Biochemist: The target is a bacterial F5/8 type C domain-containing protein, possibly just one domain of it. Its sequence is: MPQPAPLKTALLEPSGILSTIWRRWFHSVGQSGYVDRGDPSAYDWTHADLTEDGTWRDLDLSSIIPETAKLVHLRVIVQDDAASSSLALRENGNSNLHNGNAVRTQAPDIVNEGEVLVKPDKNRKIEYNATNTTWTLINIVVRGWFL

The starting 64-residue minibinder is: MSEERIEAIFEYFLQQLQNNPDYEVPEDDREGLYRFFYRYMQRLFAGDDDDDAEDIRPFIRRRR

Folding the sequences together gives this model.
């Protein structure tokens, strides 16, 4: 199973070779292709960070994912005072009707969440579309990515 | 394992090293570090003994 990079562990053994924990991590990522980001100290975006007007807008992942990330794994949490409000996510410019991703409120004032996989563009951006409403909560966090 | 995947893992590893204040990778040593890493990953996935890894200290310097 993939594990996050062991950032708190010494990189090198006294002999000068890579530490056992770092070697294990390289094997895990090389085998699976998935990089587990670990536990960031905060959500990457909250509803206050977004333009919530029902149109597609850019979400810039360039400070989070490497240029080599081919597919991004995100967790999305939403809450609104109405059902059927949605946060949709897509590859930039994707107009296909059947392959979109959205997390939708199911009942007033009840939190709902989902995980989505979205392909970033060459500039490490994706797009979001938040229903034009006054949201109680949107939280978005990157959990990891596939190489 | 493909060269593309090895390169992707290396780029992430290098980014983590550059963000770590305890280590540095001099610019002139980055290609040597990549060649070391490439051979290391290929041996690792060929089932070779991990303890055969060469000393990486010539390419990564501990600060202070």
């Amino acid at each position: 199973m993939p594990q996050p990079a062991p950032l708190k562990t010494a990189l090198l053994e006294p002999s000068g070779i890579l530490s056992t924990i770092w070697r294990r991590w390289f094997h895990s990522v090389g085998q699976s292709g998935y990089v587990d980001r670990g536990d960031p100290s905060a959500y990457d975006w909250t509803h206050a960070d977004l333009t919530e007007d029902g149109t597609w807008r850019d979400l810039d992942l360039s400070s989070i994912i490497p240029e080599t990330a081919k597919l991004v794994h995100l967790r999305v949490i939403v809450q609104d005072d109405a059902a059927s409000s949605s946060l949709a996510l897509r590859e930039n410019g994707n107009s296909n009707l059947h392959n979109g991703n959205a997390v939708r409120t199911q009942a007033p004032d009840i939190v709902n969440e989902g995980e989505v996989l979205v392909k970033p563009d060459k500039n490490r951006k994706i797009e979001y579309n938040a229903t034009n409403t006054t949201w109680t909560l949107i939280n978005i966090v990157v959990r990891g990515w596939f190489l | 394992m493909s060269e593309e995947r090895i390169e992707a893992i290396f780029e992430y590893f290098l980014q983590q090293l550059q963000n770590n204040p305890d280590y540095e990778v001099p610019e002139d040593d980055r290609e040597g570090l990549y060649r070391f890493f490439y051979r290391y990953m290929q041996r690792l996935f060929a089932g070779d003994d991990d303890d055969d890894a060469e000393d990486i200290r010539p390419f990564i310097r501990r600060r202070r």

Where does it sit?

Structural biologist: Its two helices lie against the target's helical stretch around Trp22, Phe26 and Gly30, while its tail follows the target loop from Leu11 to Leu18. Every structure and outcome here is computed, with no experimental confirmation.

Biochemist: Binder Ile56 packs against target Leu12 and Leu18 and forms a backbone hydrogen bond with Gly16. Does p.Ile56Phe leave less affinity?

Structural biologist: No, predicted affinity is about the same, so the start remains the working design. Phenylalanine keeps those contacts, suggesting the leucines accept either hydrophobic shape.

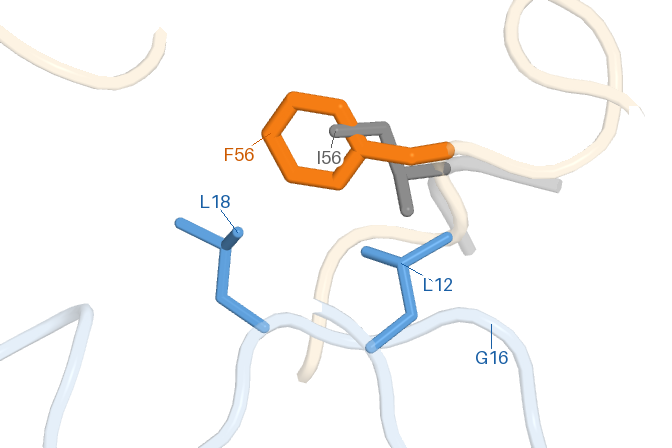
p.Ile56Phe beside target Leu12, Gly16 and Leu18, with the old side chain gray, the new one orange and target residues blue. Throughout, dashed lines are the polar contacts of just the one model drawn; only those that persist from model to model count as bonds in the text.

Biochemist: What verdict would you give p.Phe45Gln, p.Asp55Asn and p.Ile56Leu together? Phe45 touches target His27, Gly30 and Gln31; Asp55 touches Gly16.

Structural biologist: Unfavourable; predicted binding falls. The mutant has no reliable placement, so its contacts cannot explain why.

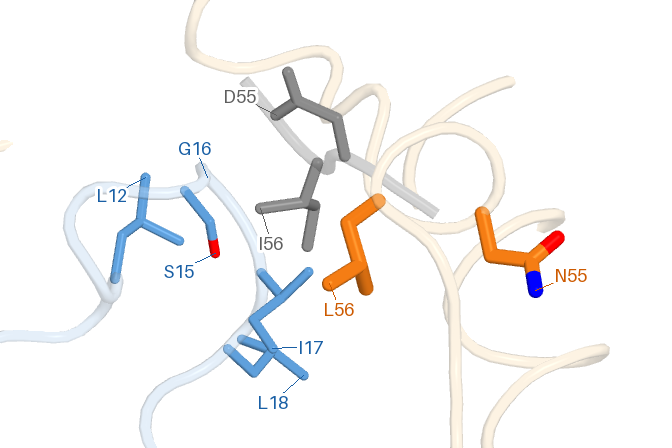
p.Ile56Leu and p.Asp55Asn laid onto the earlier pose, near target Leu12, Gly16 and Leu18.

Biochemist: Glu54 only grazes target Ile17. Does pairing p.Glu54Asp with p.Ile56Phe gain or lose affinity?

Structural biologist: It gains predicted affinity and becomes the working design. Asp54 hardly touches anything, but binder Arg57 adds a hydrogen bond to the target's Pro14 backbone. Since Phe56 alone was neutral, the shorter acid may help settle the tail.

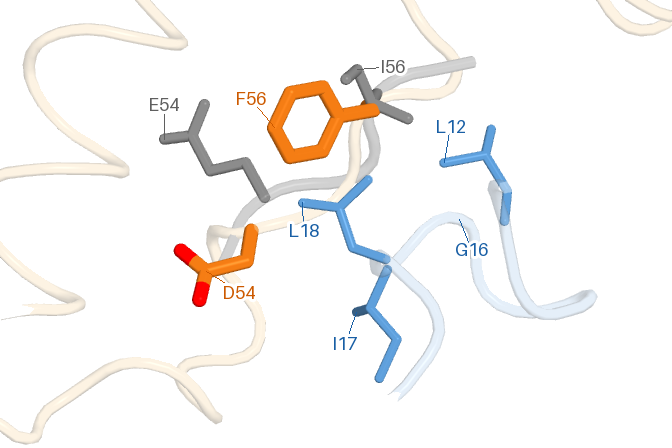
p.Ile56Phe and p.Glu54Asp with target Leu12, Gly16, Ile17 and Leu18.

Biochemist: Arg5 hydrogen-bonds to the target backbone at Gly30 and Gln31; Phe13 meets target Leu11, Trp22 and Phe26. What are p.Arg5Tyr and p.Phe13Met likely to do?

Structural biologist: Diminish predicted binding sharply, leaving no dependable pose. Losing a ring from that hydrophobic cluster may be costly, but either edit could be responsible.

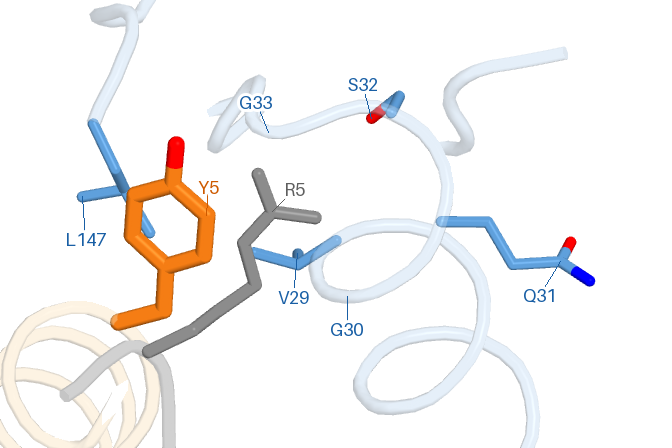
p.Arg5Tyr near target Val29, Gly30 and Gln31.

Biochemist: Glu11 has no stable partner, and Phe45 still covers target His27, Gly30 and Gln31. Do p.Arg5Gln, p.Glu11Ala and p.Phe45Met leave less affinity?

Structural biologist: No, this mutant is predicted to hold more, and all three carry forward. Gln5 bonds to the target backbone at Val29, Gly30 and Ser32 and packs against Tyr34. Ala11 meets target Glu115, which glutamate might repel, and Met45 keeps the old contacts. Binder Glu7 gains a salt bridge to target Arg143. The first helix seems to reseat, though no single edit earns the credit.

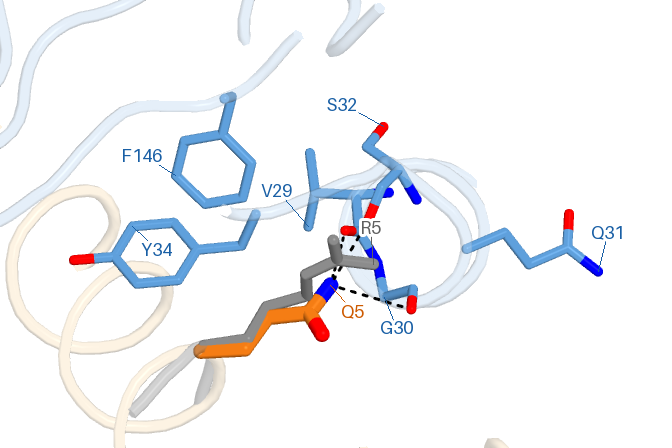
p.Arg5Gln near target Gly30, Ser32 and Tyr34, with the old binder laid onto the new pose.

Biochemist: Ala8 now nestles against target Tyr34, His73 and Phe146. Your verdict on p.Ala8Tyr?

Structural biologist: Strongly unfavourable in the prediction. The pose shifts, with Tyr8 reaching target Val35, Pro66, Trp145 and Leu147 instead. The ring probably cannot fit where the methyl did.

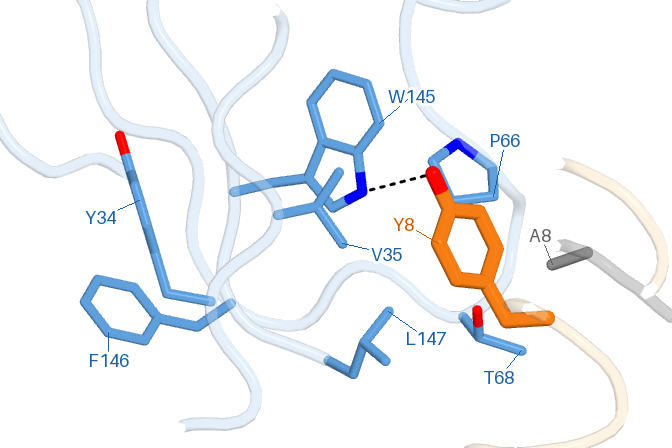
p.Ala8Tyr with target Tyr34, Val35, Pro66, Trp145 and Leu147.

Biochemist: Gln5 holds the target backbone and Phe56 covers its two leucines. Is affinity gained or lost with p.Gln5Arg and p.Phe56Ala?

Structural biologist: Predicted affinity is lost. Ala56 keeps the backbone bond but loses the leucines. Arg5 bonds to target Gly30 and Gln31, the pose shifts, and the salt bridge to Arg143 disappears. Both edits plausibly contribute.

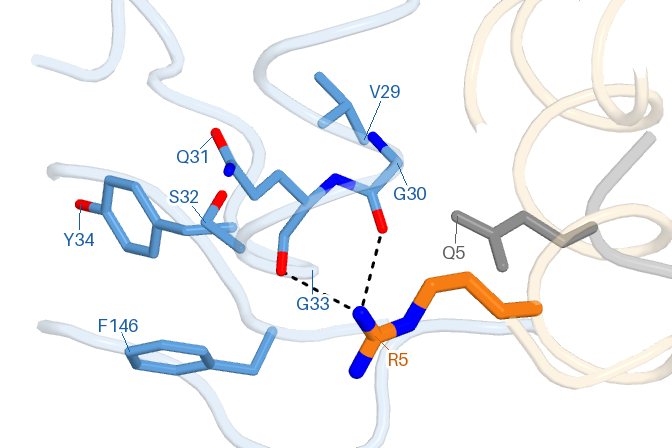
p.Gln5Arg near target Gly30, Gln31, Ser32 and Tyr34.

Biochemist: Glu4 lies against target Asp36, and Asn20 has no lasting contact. What should p.Glu4Ala and p.Asn20Phe do?

Structural biologist: Likely enhance binding, by the prediction, making this the working design. Ala4 touches target Tyr34, while Phe20 reaches Leu7, Leu11 and Trp22. Relieving repulsion between acids and covering hydrophobic surface could each help.

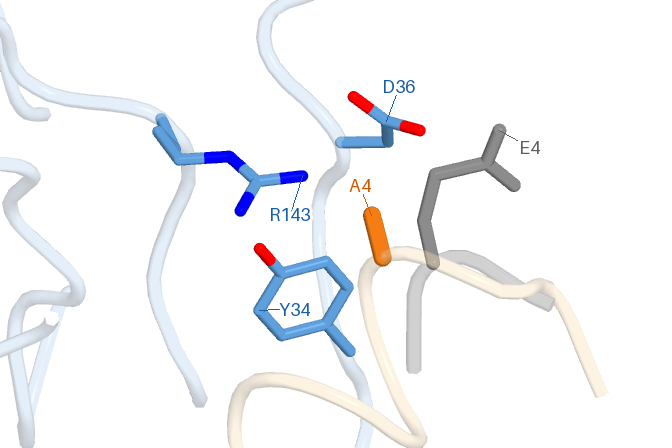
p.Glu4Ala with target Tyr34, Asp36 and Arg143.

Biochemist: Gln18 bonds to the target's Gly100 backbone, Gln5 to Gly30 and Ser32, and Met45 sits by His27. Do p.Gln5Arg, p.Gln18Asp and p.Met45Phe leave less affinity?

Structural biologist: Yes, less is predicted. Phe45 keeps its contacts, but Asp18 has no firm partner, and Arg5 loses target Ser32 and Tyr34. The bridge to Arg143 goes again, hinting that arginine seats this helix differently.

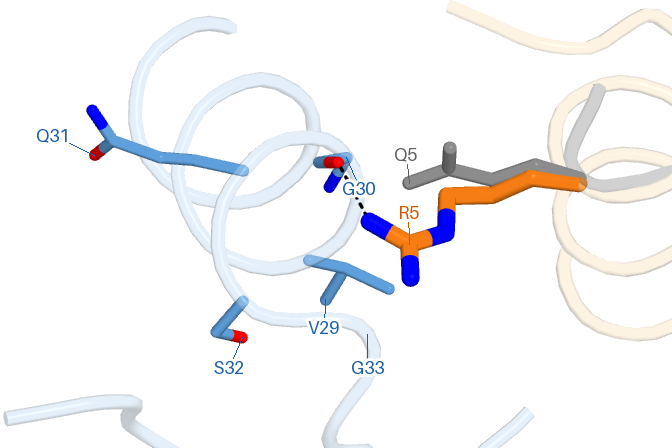
p.Gln5Arg near target Gly30 and Ser32, with the old binder laid onto the new pose.

Biochemist: Met1 touches target Gly30; Phe56 still covers Leu12 and Leu18. How do you judge p.Met1Lys with p.Phe56Gln?

Structural biologist: Very unfavourable; modelled binding drops steeply. Neither new residue keeps steady contact, and binder Arg57 loses target Pro14 and Ser15. A polar side chain facing leucines may release the tail, though Lys1 could contribute.

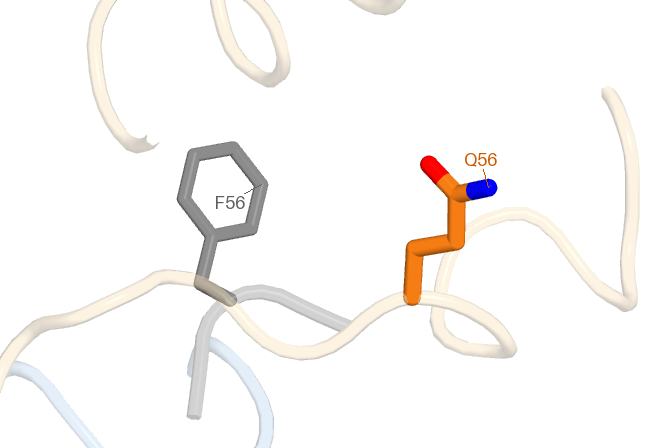
p.Phe56Gln, with the old binder laid onto the new pose and no target residue close enough to draw.

Biochemist: Ile9 packs against target Phe26, Val29 and Phe146, and Tyr40 against Leu18. Do p.Ile9Met and p.Tyr40Phe gain or lose affinity?

Structural biologist: They lose predicted affinity. Both keep their partners and Met9 adds target Gly30, although binder Phe13 loses target Trp22. The contacts offer no clear explanation.

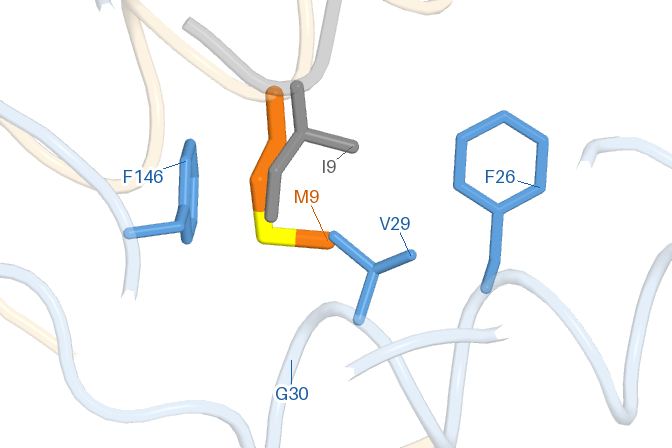
p.Ile9Met with target Phe26, Val29, Gly30 and Phe146.

Biochemist: Ser2 brushes target Tyr34 and Asp36; Ile60 meets Leu11 and Leu12. What might p.Ser2His and p.Ile60Phe do?

Structural biologist: Likely nothing; predicted binding is about level, and the working design stays. His2 has no stable contact and Phe60 keeps only target Leu11, suggesting some tolerance at both ends.

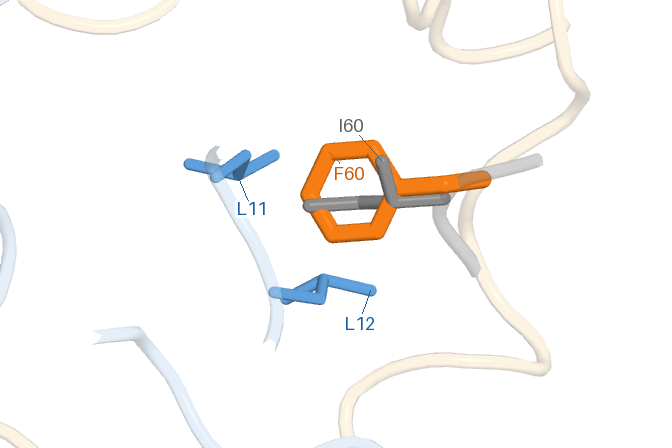
p.Ile60Phe beside target Leu11 and Leu12.

Biochemist: Gln5 bonds to target Gly30 and Ser32 and touches Tyr34. Does p.Gln5Met leave less affinity?

Structural biologist: No, about the same is predicted, and Gln5 stays. Methionine packs against target Gly30, Tyr34 and Phe146, apparently making up for the missing hydrogen bonds.

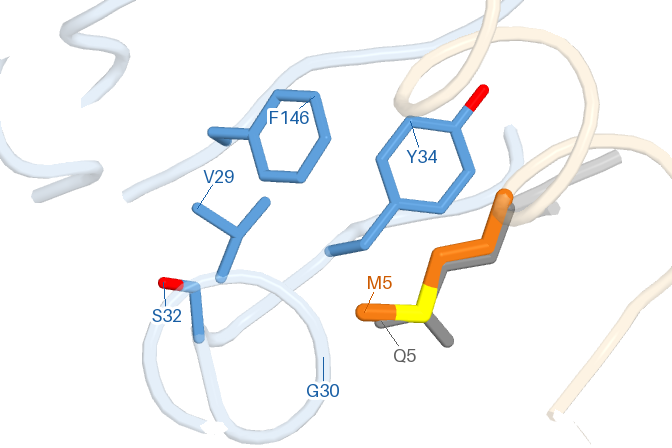
p.Gln5Met with target Gly30, Ser32, Tyr34 and Phe146.

Biochemist: Leu17 skims target Leu11, Met45 covers His27, Gly30 and Gln31, and Phe56 meets the leucine pair. Your verdict on p.Leu17Met, p.Met45Ser and p.Phe56Met?

Structural biologist: Unfavourable; predicted binding falls a long way. Met17 packs against target Leu11 and Met56 keeps its partners, but Ser45 loses contact. Serine may be too short, though this mutant doesn't isolate it.

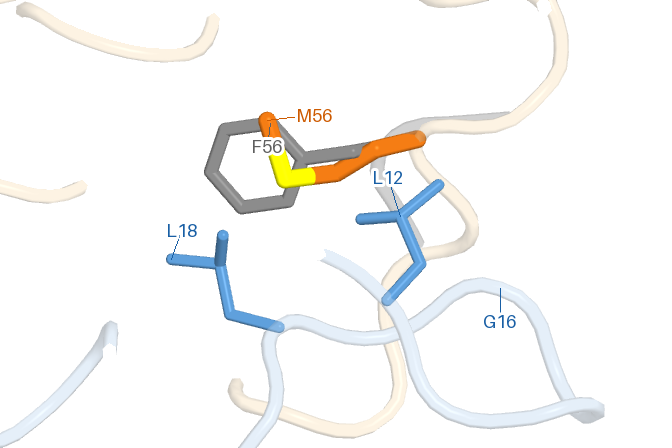
p.Phe56Met with target Leu12, Gly16 and Leu18.

Biochemist: Gln15 hydrogen-bonds to target Asn101 and the Leu117 backbone; Asp49 has no regular partner. Gain or loss for p.Gln15Val with p.Asp49Glu?

Structural biologist: A large predicted loss. Glu49 gains a salt bridge to target Arg23, but Val15 scarcely reaches Asn101. Valine's side chain cannot hydrogen-bond and suits helices poorly, which probably outweighs the bridge.

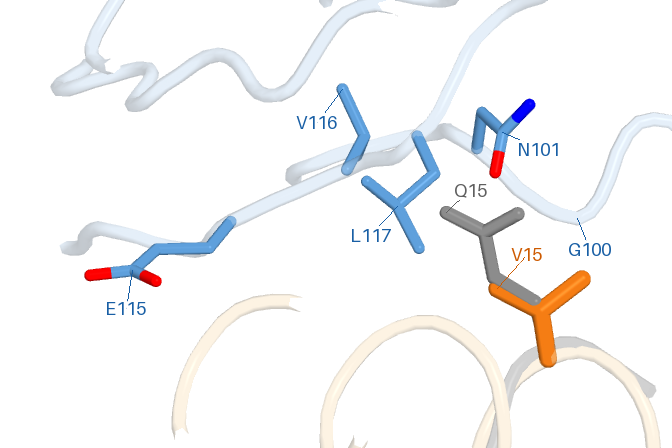
p.Gln15Val near target Asn101 and Leu117.

Biochemist: Phe20 rests on target Leu7, Leu11 and Trp22. What is p.Phe20His likely to do?

Structural biologist: Greatly enhance predicted binding, so His20 joins the working design. It keeps target Leu7 and bonds to the Thr9 backbone, while binder Tyr12 and Gln16 gain bonds to the target backbone at Gln3 and Ala5. A smaller, polar ring seems to help secure the target's N-terminal stretch.

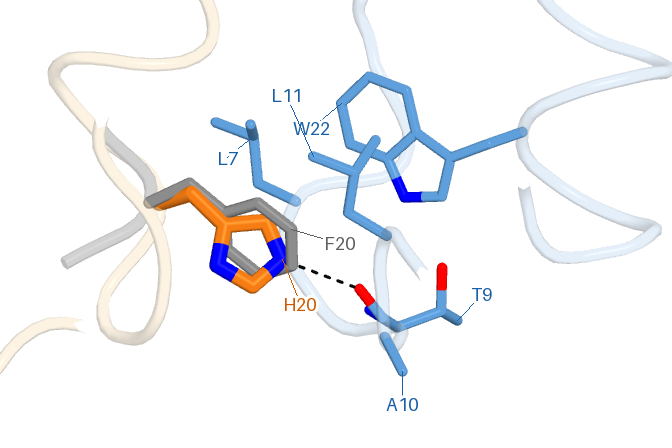
p.Phe20His with target Leu7, Thr9, Leu11 and Trp22.

Biochemist: Glu7 pairs with target Arg143; Tyr12 bonds to Gln3 and packs against Trp25, Leu71 and Leu117; Asp28 has no steady partner. Do p.Glu7Arg, p.Tyr12Leu and p.Asp28Glu leave less affinity?

Structural biologist: No, predicted affinity barely changes, and none is kept. Leu12 retains the packing and adds target Pro2 but loses the bond, while Glu28 stays unengaged. Arg7 meets target His73 and Glu115, near the like-charged Arg143. Binder Glu3 takes over that salt bridge, perhaps compensating.

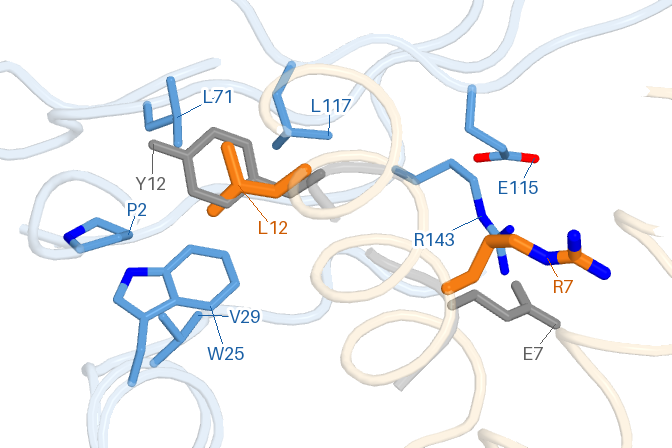
p.Tyr12Leu and p.Glu7Arg with target Trp25, Leu71, Glu115, Leu117 and Arg143.

Biochemist: And your verdict on p.Tyr12Leu with p.Tyr40Phe, where Tyr40 touches target Leu18?

Structural biologist: Unfavourable; computed binding goes down. Phe40 adds target Phe26, but the bonds to target Gln3 and Ala5 vanish. Both Phe40 mutants fare worse, so that hydroxyl may matter, though the contacts don't show how.

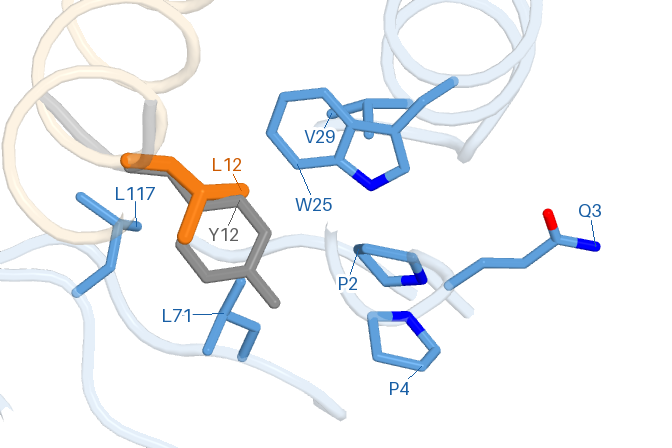
p.Tyr12Leu with target Gln3, Trp25, Leu71 and Leu117.

Biochemist: Ile9 fills the space by target Phe26, Val29 and Phe146, and Gln16 bonds to the Ala5 backbone. Do p.Ile9Gly and p.Gln16Leu gain or lose affinity?

Structural biologist: They lose much predicted affinity. Leu16 packs against target Ala5, Leu7, Trp22 and Trp25 without the bond, while Gly9 makes only glancing contact. Glycine probably leaves a cavity and loosens the helix, though both edits may count.

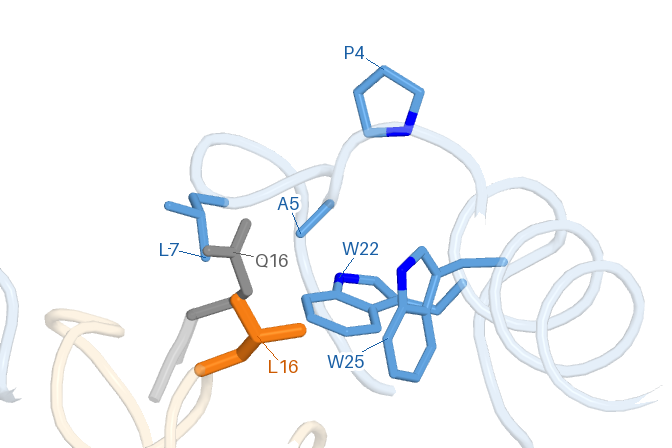
p.Gln16Leu with target Ala5, Leu7, Trp22 and Trp25.

Biochemist: Which design is best overall?

Structural biologist: The His20 working design, predicted to bind far better than the start. It carries p.Glu4Ala, p.Arg5Gln, p.Glu11Ala, p.Asn20His, p.Phe45Met, p.Glu54Asp and p.Ile56Phe, and reads: MSEAQIEAIFAYFLQQLQNHPDYEVPEDDREGLYRFFYRYMQRLMAGDDDDDADDFRPFIRRRR

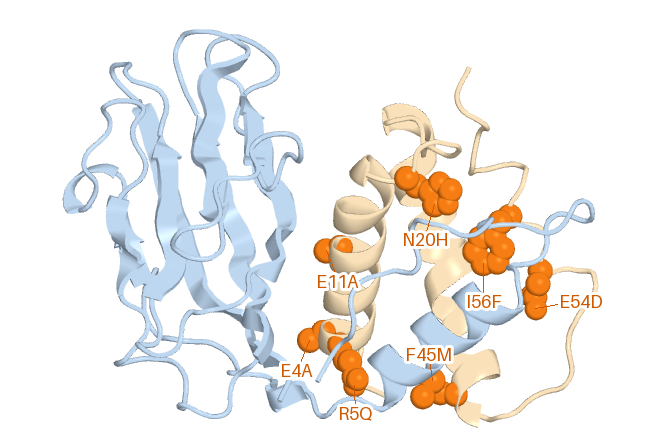
The final complex, target pale blue and binder pale orange, with side chains that differ from the start as orange spheres.

Biochemist: What does this target want from a binder?

Structural biologist: The predictions favor a hydrophobic core, with binder Ile9 and Phe13 against target Phe26, a sizeable nonpolar residue at 45 by target His27, and another at 56 over target Leu12 and Leu18. Around it they favor hydrogen-bonding side chains: binder Tyr12, Gln15, Gln16 and especially His20. The first helix does well with alanine at 4, 8 and 11, and glutamine or methionine at 5.

The predictions argue against a bulky ring at binder position 8. More tentatively, since these edits came in groups, they disfavor an acid at 4 beside target Asp36, arginine at 5, phenylalanine at 40, and tiny or polar replacements at 9, 45 and 56.